The target was an SCP2 sterol-binding domain-containing protein from an Alphaproteobacteria bacterium, possibly one domain of a longer chain. The binder was a nanobody of 125 residues.

Target sequence: MTLDTLIARFQDKLKTHPDFRATVKFDLGADGILLVDSTSRPGKVAAQDGEAQLTLTLAKDLLLGFMAGTKDPNVAYLTGKLKVKGPMGLAMKLNALLED

Starting nanobody sequence: QVQLVESGGGSVQAGGSLRLSCAASGSLDGISYLGWFRQAPGKEREGVAALRKSDGSTYYANSVKGRFTVSLDNAKNTVYLQMNSLKPEDTALYYCAALRTDPSRKYSLPIEIYWGQGTQVTVSA

Here is the predicted structure of the unmutated complex.
Amino acid sequence: MTLDTLIARFQDKLKTHPDFRATVKFDLGADGILLVDSTSRPGKVAAQDGEAQLTLTLAKDLLLGFMAGTKDPNVAYLTGKLKVKGPMGLAMKLNALLED
Amino acid sequence: QVQLVESGGGSVQAGGSLRLSCAASGSLDGISYLGWFRQAPGKEREGVAALRKSDGSTYYANSVKGRFTVSLDNAKNTVYLQMNSLKPEDTALYYCAALRTDPSRKYSLPIEIYWGQGTQVTVSA
């Protein structure tokens, strides 16, 4: 599974959530970095590093599990499998993008 | 609102044990998880152990699995962290946390987190 599937999923989610306006980075370790920038319209999703308001550090398969509804982000966060850098209030807004 | 007060921190030699307590006051309505984080000097705060309130399930970071046990005394609204076989790398400020989640979502990031003030654990070689 490549980052292209994640990029496509986030692009679709941005289309249906126009009120989400932020720059969020997903650091997937060896699988690379996904940058979601929706501060302007249309939003951009790319496999690249950059400055972000919010950074989530997690395994790629864990992120896929969040989006499929098979993994609990709270358990991941509480056990260190998900690290969050940035405002939790902004992280809360990601729930709309992460749900199935 | 939820207030969390930790106690039980201290200094111990490697191989020793400590038990941390976290007394919760206020309403726990809407709180789905209770747990412990830690922050060592120069590092980011990291999750250590968690308890799901609805069914009592427990979860642990790989670094503490088999050595730490989280539990809840419902009558006292107190969360415990039993820490056995302590190592110098366990040295950190330990925080109790209560996570509120959106009841309309099965799995989601928390919508609010309540933190305690922290209690210091120091493990000497």

The site was largely helical. It included the target's Pro73 to Thr79, the preceding loop from Gly69 to Asp72, and a second helical stretch running from Met88 towards Glu99. Residues are numbered sequentially along each chain, without an antibody numbering scheme. All structures and changes in binding described here were computed, and none was measured. Each design was made from the best one so far, called the current lead, and compared with it.

## Design 1: positions 108 and 109

The binder was changed in CDR3 by two replacements, serine 108 to glycine and leucine 109 to phenylalanine. What followed was a predicted enhancement of binding, and both were carried forward. Gly108 kept the backbone hydrogen bond to target Asn74 but lost serine's contact with Asn95. Leu109 had touched target Pro73 and Ala91 and made a backbone hydrogen bond to Asn95. Phe109 kept these and also reached Leu56, Phe66, Leu82 and Leu98. The ring plausibly filled a hydrophobic pocket, although neither replacement was tested alone.

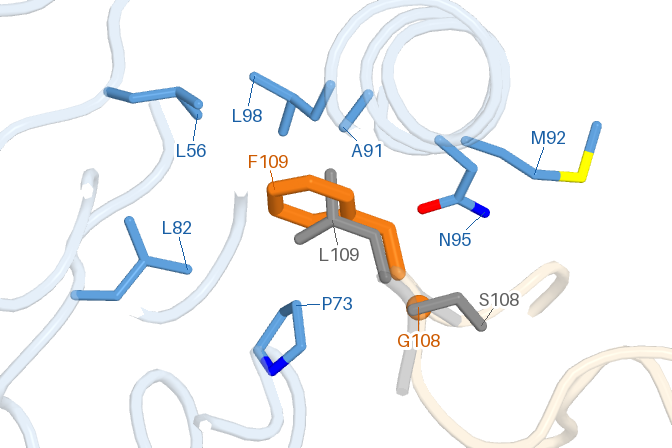
Leucine 109 to phenylalanine and serine 108 to glycine near target Leu56, Pro73, Leu82 and Leu98, with old side chains gray, new ones orange and target residues blue. These views use one predicted model apiece and draw its polar contacts as dashes; the text goes by what most predictions agree on, which may be fewer bonds.

## Design 2: position 113

In this binder, isoleucine 113 to methionine in CDR3 reduced predicted binding, so the current lead stood. Both side chains lay against target Tyr77 and Met88, and the contacts did not explain the loss.

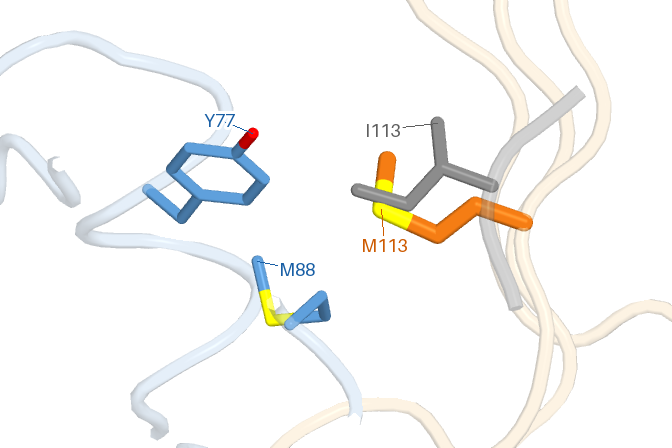
Isoleucine 113 to methionine beside target Tyr77 and Met88.

## Design 3: position 113

Next to the current lead, the isoleucine 113 to threonine variant was predicted to bind about equally well, and it was not kept. The smaller threonine lost target Tyr77 and only grazed Met88, while binder Ala49 gained a backbone hydrogen bond to target Leu78. Threonine shares isoleucine's branching close to the backbone, which methionine lacks, so shape may have mattered more here than hydrophobic contact.

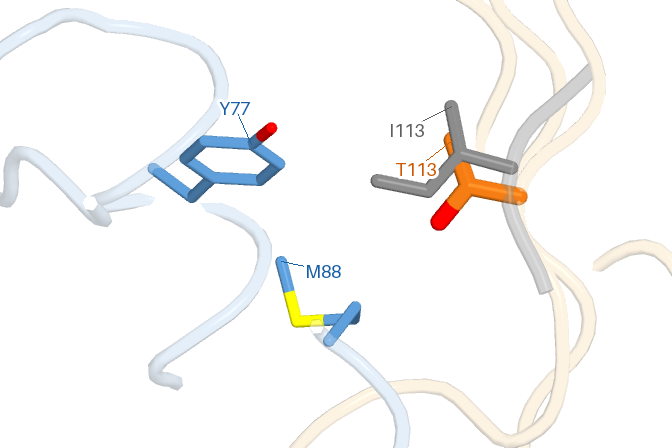
Isoleucine 113 to threonine near target Tyr77 and Met88.

## Design 4: position 99

The replacement of leucine 99 to isoleucine in CDR3 had no net effect on predicted binding and was set aside. Leucine had touched target Asn74 and Leu78, whereas isoleucine touched only Leu78. Binder Ile111 also lost its contact with target Met92. These contacts apparently contributed little.

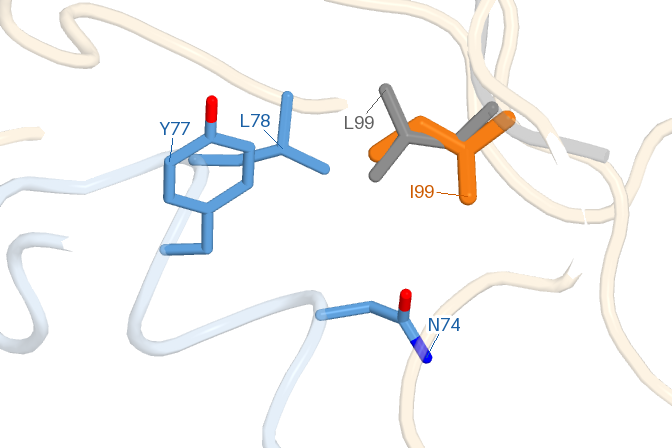
Leucine 99 to isoleucine near target Asn74, Tyr77 and Leu78.

## Design 5: positions 107 and 110

Together, tyrosine 107 to asparagine and proline 110 to arginine in CDR3 lowered predicted binding, and neither was kept. Tyr107 had lain along the target loop from Gly69 to Asp72, where asparagine made just a hydrogen bond to the Gly69 backbone. Arg110 retained proline's contact with target Met88 and added hydrogen bonds to Asn74 and Tyr77. The new bonds may not have repaid the loss of a broad ring or of proline's rigidity.

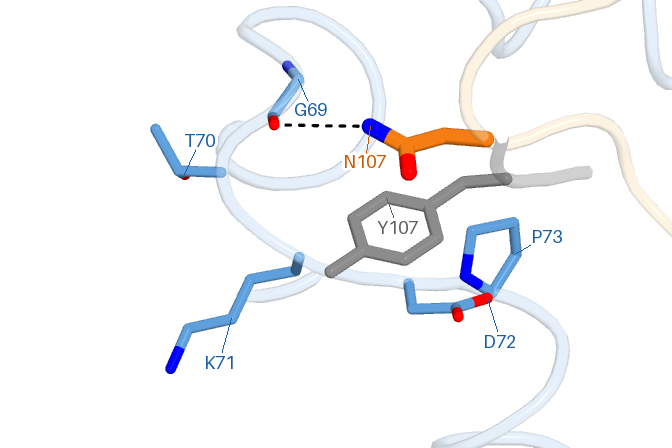
Tyrosine 107 to asparagine along target Gly69 to Pro73.

## Design 6: position 33

Compared with the current lead, the tyrosine 33 to arginine variant in CDR1 was predicted to bind worse, so it was dropped. Tyrosine had hydrogen-bonded to target Asp72 and rested against Asn74, Val75 and Leu78. Arginine formed a salt bridge with Asp72 but kept only Leu78 of the other three. New contacts from binder Gly108 and Pro110 did not rescue it. A flexible, charged chain perhaps suited this partly nonpolar surface less well than a ring.

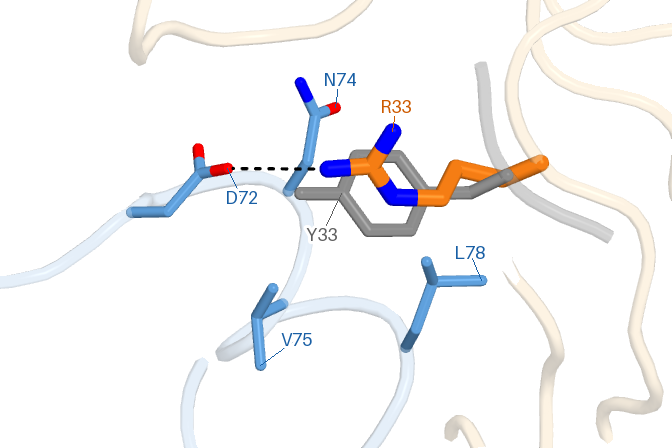
Tyrosine 33 to arginine near target Asp72, Asn74, Val75 and Leu78.

## Design 7: position 33

The binder was changed from tyrosine 33 to histidine. Predicted binding improved, and this became the current lead. Histidine kept the hydrogen bond to target Asp72 and the contacts with Asn74 and Leu78, giving up Val75 while lying against Asp72 itself. In CDR2, binder Arg52 gained a salt bridge with Asp72, and the backbones of binder Ala49 and Tyr60 gained hydrogen bonds to target Leu78 and Lys81, respectively. The smaller polar ring may have let its neighbours settle closer.

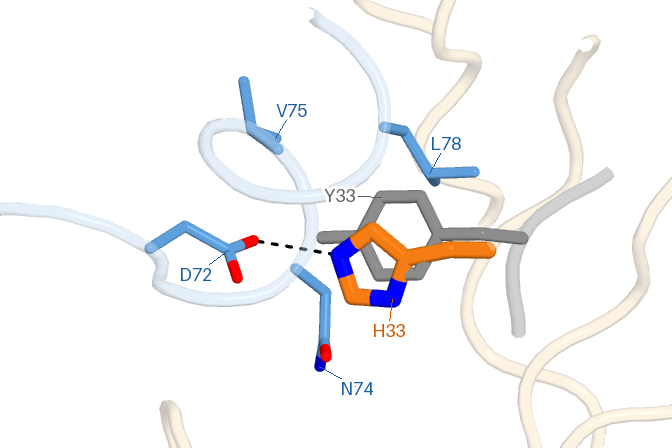
Tyrosine 33 to histidine near target Asp72, Asn74, Val75 and Leu78.

## Design 8: positions 107 and 108

In this binder, tyrosine 107 to arginine with glycine 108 to lysine weakened predicted binding, and the pair was discarded. Arg107 hydrogen-bonded to the backbone of target Gly69 and still touched Lys71 and Asp72, but lost Pro73. Lys108 kept the backbone bond to target Asn74 and reached Asn95 and Glu99. Elsewhere, binder His33 lost target Leu78 and binder Arg105 lost target Asn95. Added positive charge near acidic residues was evidently not enough, though either replacement could have caused the decline.

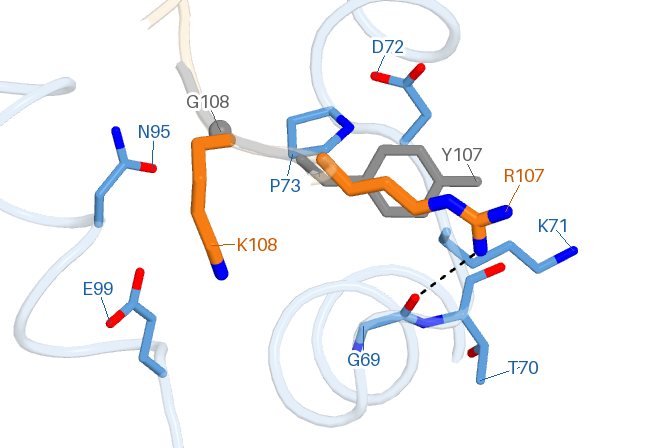
Tyrosine 107 to arginine and glycine 108 to lysine near target Gly69 to Pro73, Asn95 and Glu99.

## Design 9: position 50

Next to the current lead, the alanine 50 to leucine variant in CDR2 was predicted to bind better, and it took over as lead. Alanine had touched only target Leu78, while leucine reached both Leu78 and Asn74, probably filling spare room against that helix. The gain came even though binder His33 and Phe37 lost contact with Leu78 and binder Asp102 moved near the like-charged target Glu99.

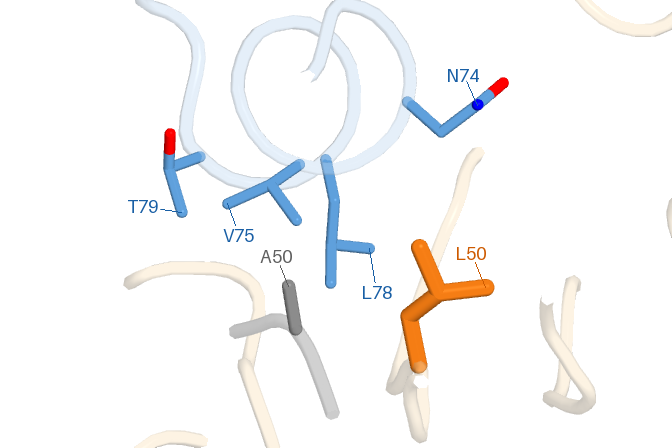
Alanine 50 to leucine near target Asn74, Val75, Leu78 and Thr79.

## Design 10: positions 105 and 107

Two replacements were made in CDR3, arginine 105 to leucine and tyrosine 107 to aspartate. A large predicted impairment followed, and the current lead stood. Arg105 had formed a salt bridge with target Glu99 and a hydrogen bond to the Met67 backbone, whereas leucine merely touched Asn95. Asp107 lost target Thr70 and Lys71 and placed a negative charge beside Asp72. Both the missing attraction and the new repulsion were likely costs, but their shares could not be separated.

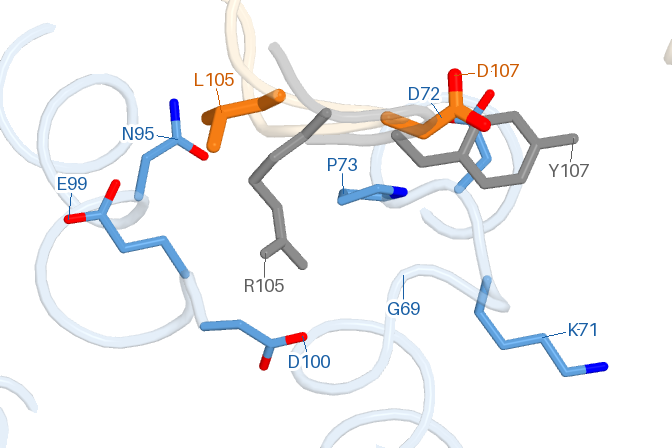
Arginine 105 to leucine and tyrosine 107 to aspartate near target Lys71, Asp72, Asn95 and Glu99.

## Design 11: position 59

In this binder, tyrosine 59 to histidine in CDR2 left predicted binding about the same, and tyrosine was retained. Each ring rested against target Val75, which suggested that a smaller aromatic side chain could do the same job.

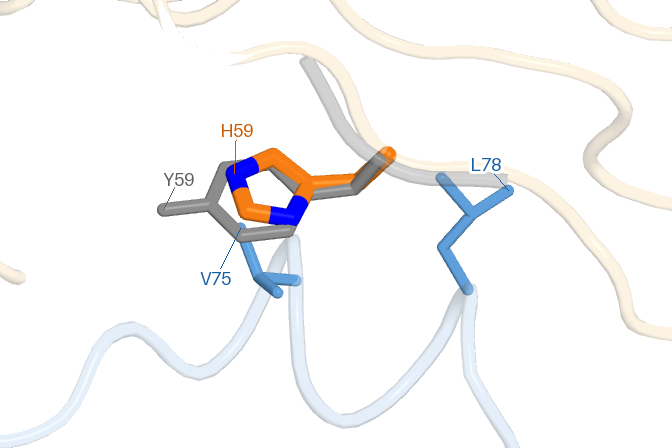
Tyrosine 59 to histidine near target Val75 and Leu78.

## Design 12: position 52

Set against the current lead, the arginine 52 to tyrosine variant in CDR2 was expected to bind about as well, and it was not adopted. The salt bridge with target Asp72 disappeared, and tyrosine found no lasting contact. The bridge therefore seemed dispensable, as can happen when charged groups interact nearly as well with water.

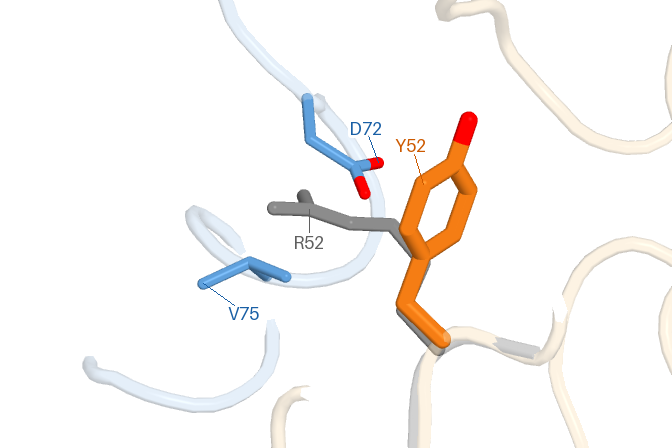
Arginine 52 to tyrosine near target Asp72 and Val75.

## Design 13: positions 50 and 109

The binder was changed by leucine 50 to methionine and phenylalanine 109 to leucine. The prediction was weaker binding, so neither was carried forward. Met50 kept target Asn74 but lost Leu78. Leu109 retained target Pro73, Leu94 and the backbone bond to Asn95, but no longer reached Leu56, Phe66, Leu82 or Leu98. This fitted the idea that the pocket needed a large ring, although methionine may also have contributed.

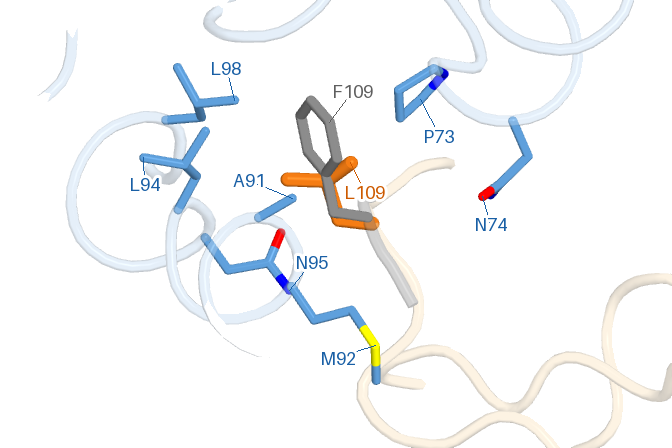
Phenylalanine 109 to leucine near target Pro73, Leu94, Asn95 and Leu98.

## Design 14: position 107

On its own, tyrosine 107 to lysine reduced predicted binding and was rejected. Lysine still touched target Lys71 and Asp72, but it lost Thr70 and formed no salt bridge. Binder Pro110 also lost target Asn74. This single replacement supported the inference that the target loop preferred tyrosine's broad side chain to a slender, charged one.

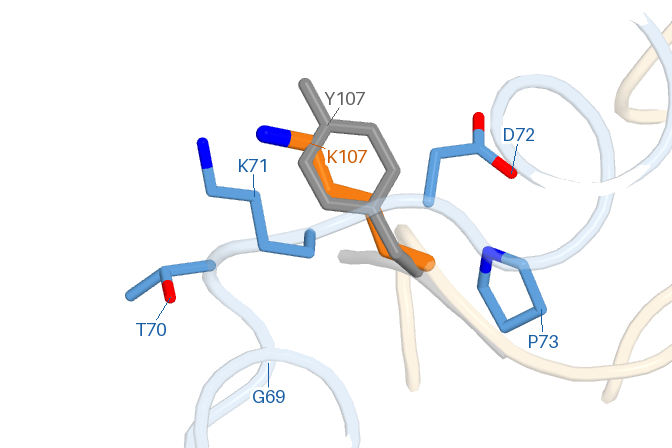
Tyrosine 107 to lysine along target Gly69 to Pro73.

## Design 15: position 59

Next to the current lead, the tyrosine 59 to leucine variant was predicted to bind far worse, and it was dropped. Leucine touched target Val75 just as tyrosine had, so the contacts did not account for the result. Since histidine had been tolerated, a flat ring may have been the important feature.

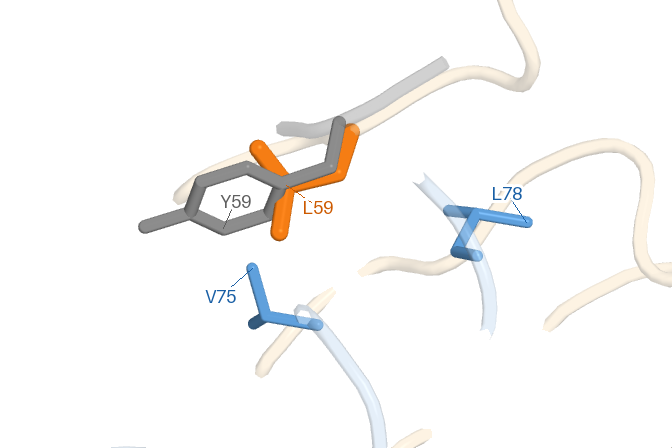
Tyrosine 59 to leucine near target Val75 and Leu78.

## Design 16: positions 107 and 109

The binder received tyrosine 107 to phenylalanine and phenylalanine 109 to tyrosine. What followed was a large predicted loss of binding, leaving the current lead in place. Phe107 lost target Thr70, Tyr109 lost target Phe66 while keeping its other pocket contacts, and binder Pro110 lost target Asn74. In effect, a hydroxyl group had moved from a polar loop into a hydrophobic pocket. Burying it without a partner could have been costly, but so could removing it from position 107.

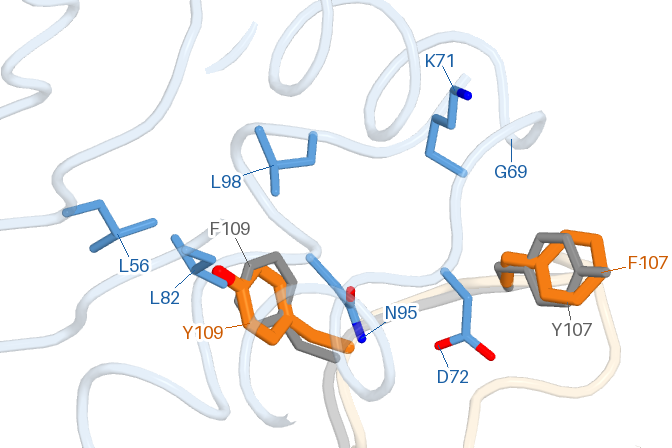
Tyrosine 107 to phenylalanine and phenylalanine 109 to tyrosine near target Lys71, Asp72, Leu56, Leu82 and Leu98.

## Design 17: position 111

In this binder, isoleucine 111 to leucine in CDR3 did not appreciably alter predicted binding, and it was not kept. Both side chains only brushed target Met92 and Asn95, consistent with a peripheral position. Binder Phe109 lost target Leu56 without evident cost.

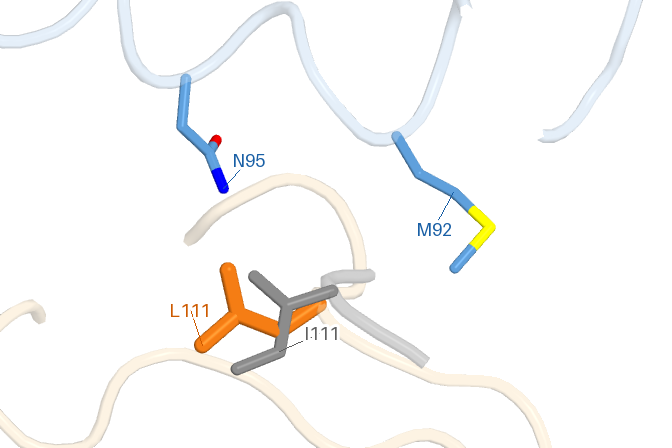
Isoleucine 111 to leucine near target Met92 and Asn95.

## Design 18: position 110

Relative to the current lead, the proline 110 to glutamine variant was predicted to bind far worse, and proline stayed. Proline had rested against target Asn74, whereas glutamine made only glancing contact with Asn74, Met88 and Met92. Proline restricts the backbone, so it may also have held CDR3 in a shape that presented the neighbouring Phe109 to its pocket.

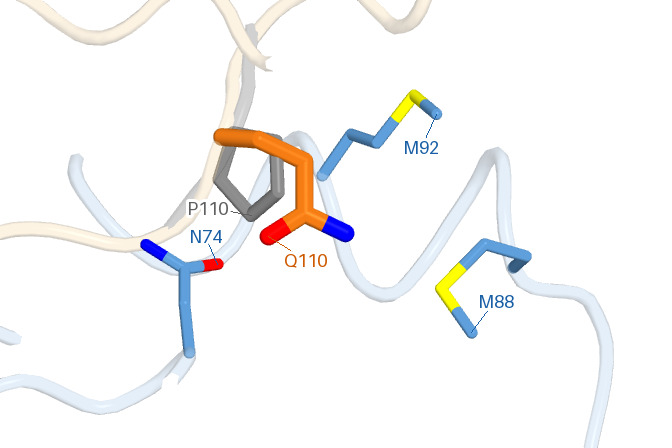
Proline 110 to glutamine near target Asn74, Met88 and Met92.

## What the predictions favored

The best binder overall was design 9, which combined tyrosine 33 to histidine, alanine 50 to leucine, serine 108 to glycine and leucine 109 to phenylalanine. It was predicted to bind far better than the starting nanobody, and its interface was modelled with confidence.

Final nanobody sequence: QVQLVESGGGSVQAGGSLRLSCAASGSLDGISHLGWFRQAPGKEREGVALLRKSDGSTYYANSVKGRFTVSLDNAKNTVYLQMNSLKPEDTALYYCAALRTDPSRKYGFPIEIYWGQGTQVTVSA

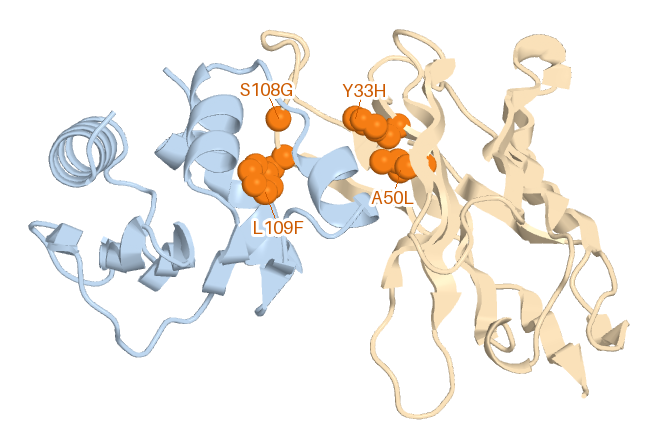
The whole final complex, with the target pale blue, the binder pale orange and side chains that differ from the start shown as orange spheres.

The predictions favored a binder whose CDR3 placed a large nonpolar ring, Phe109, among target Leu56, Phe66, Pro73, Leu82, Leu94 and Leu98. Around that ring, they favored binder Tyr107 along the target's Thr70 to Asp72 loop, and Gly108 and Pro110 against target Asn74. Binder Arg105 paired with target Glu99, although its value, like those of Gly108 and Phe109, was never tested alone.

Outside CDR3, the predictions favored a compact polar ring at binder position 33 to hydrogen-bond with target Asp72, leucine at 50 against target Asn74 and Leu78, and an aromatic ring at 59 against target Val75. Binder positions 52, 99 and 111 each tolerated the one alternative tried, and 113 accepted threonine but not methionine.

The replacements to avoid, on these predictions, were those that traded the rings at binder positions 33, 59, 107 or 110 for open chains. Designs that shrank Phe109 or gave it a hydroxyl also fared worse, though always alongside another replacement. Extra hydrogen bonds and salt bridges did not reliably help, and this target appeared to reward a close fit of shape more than added charge.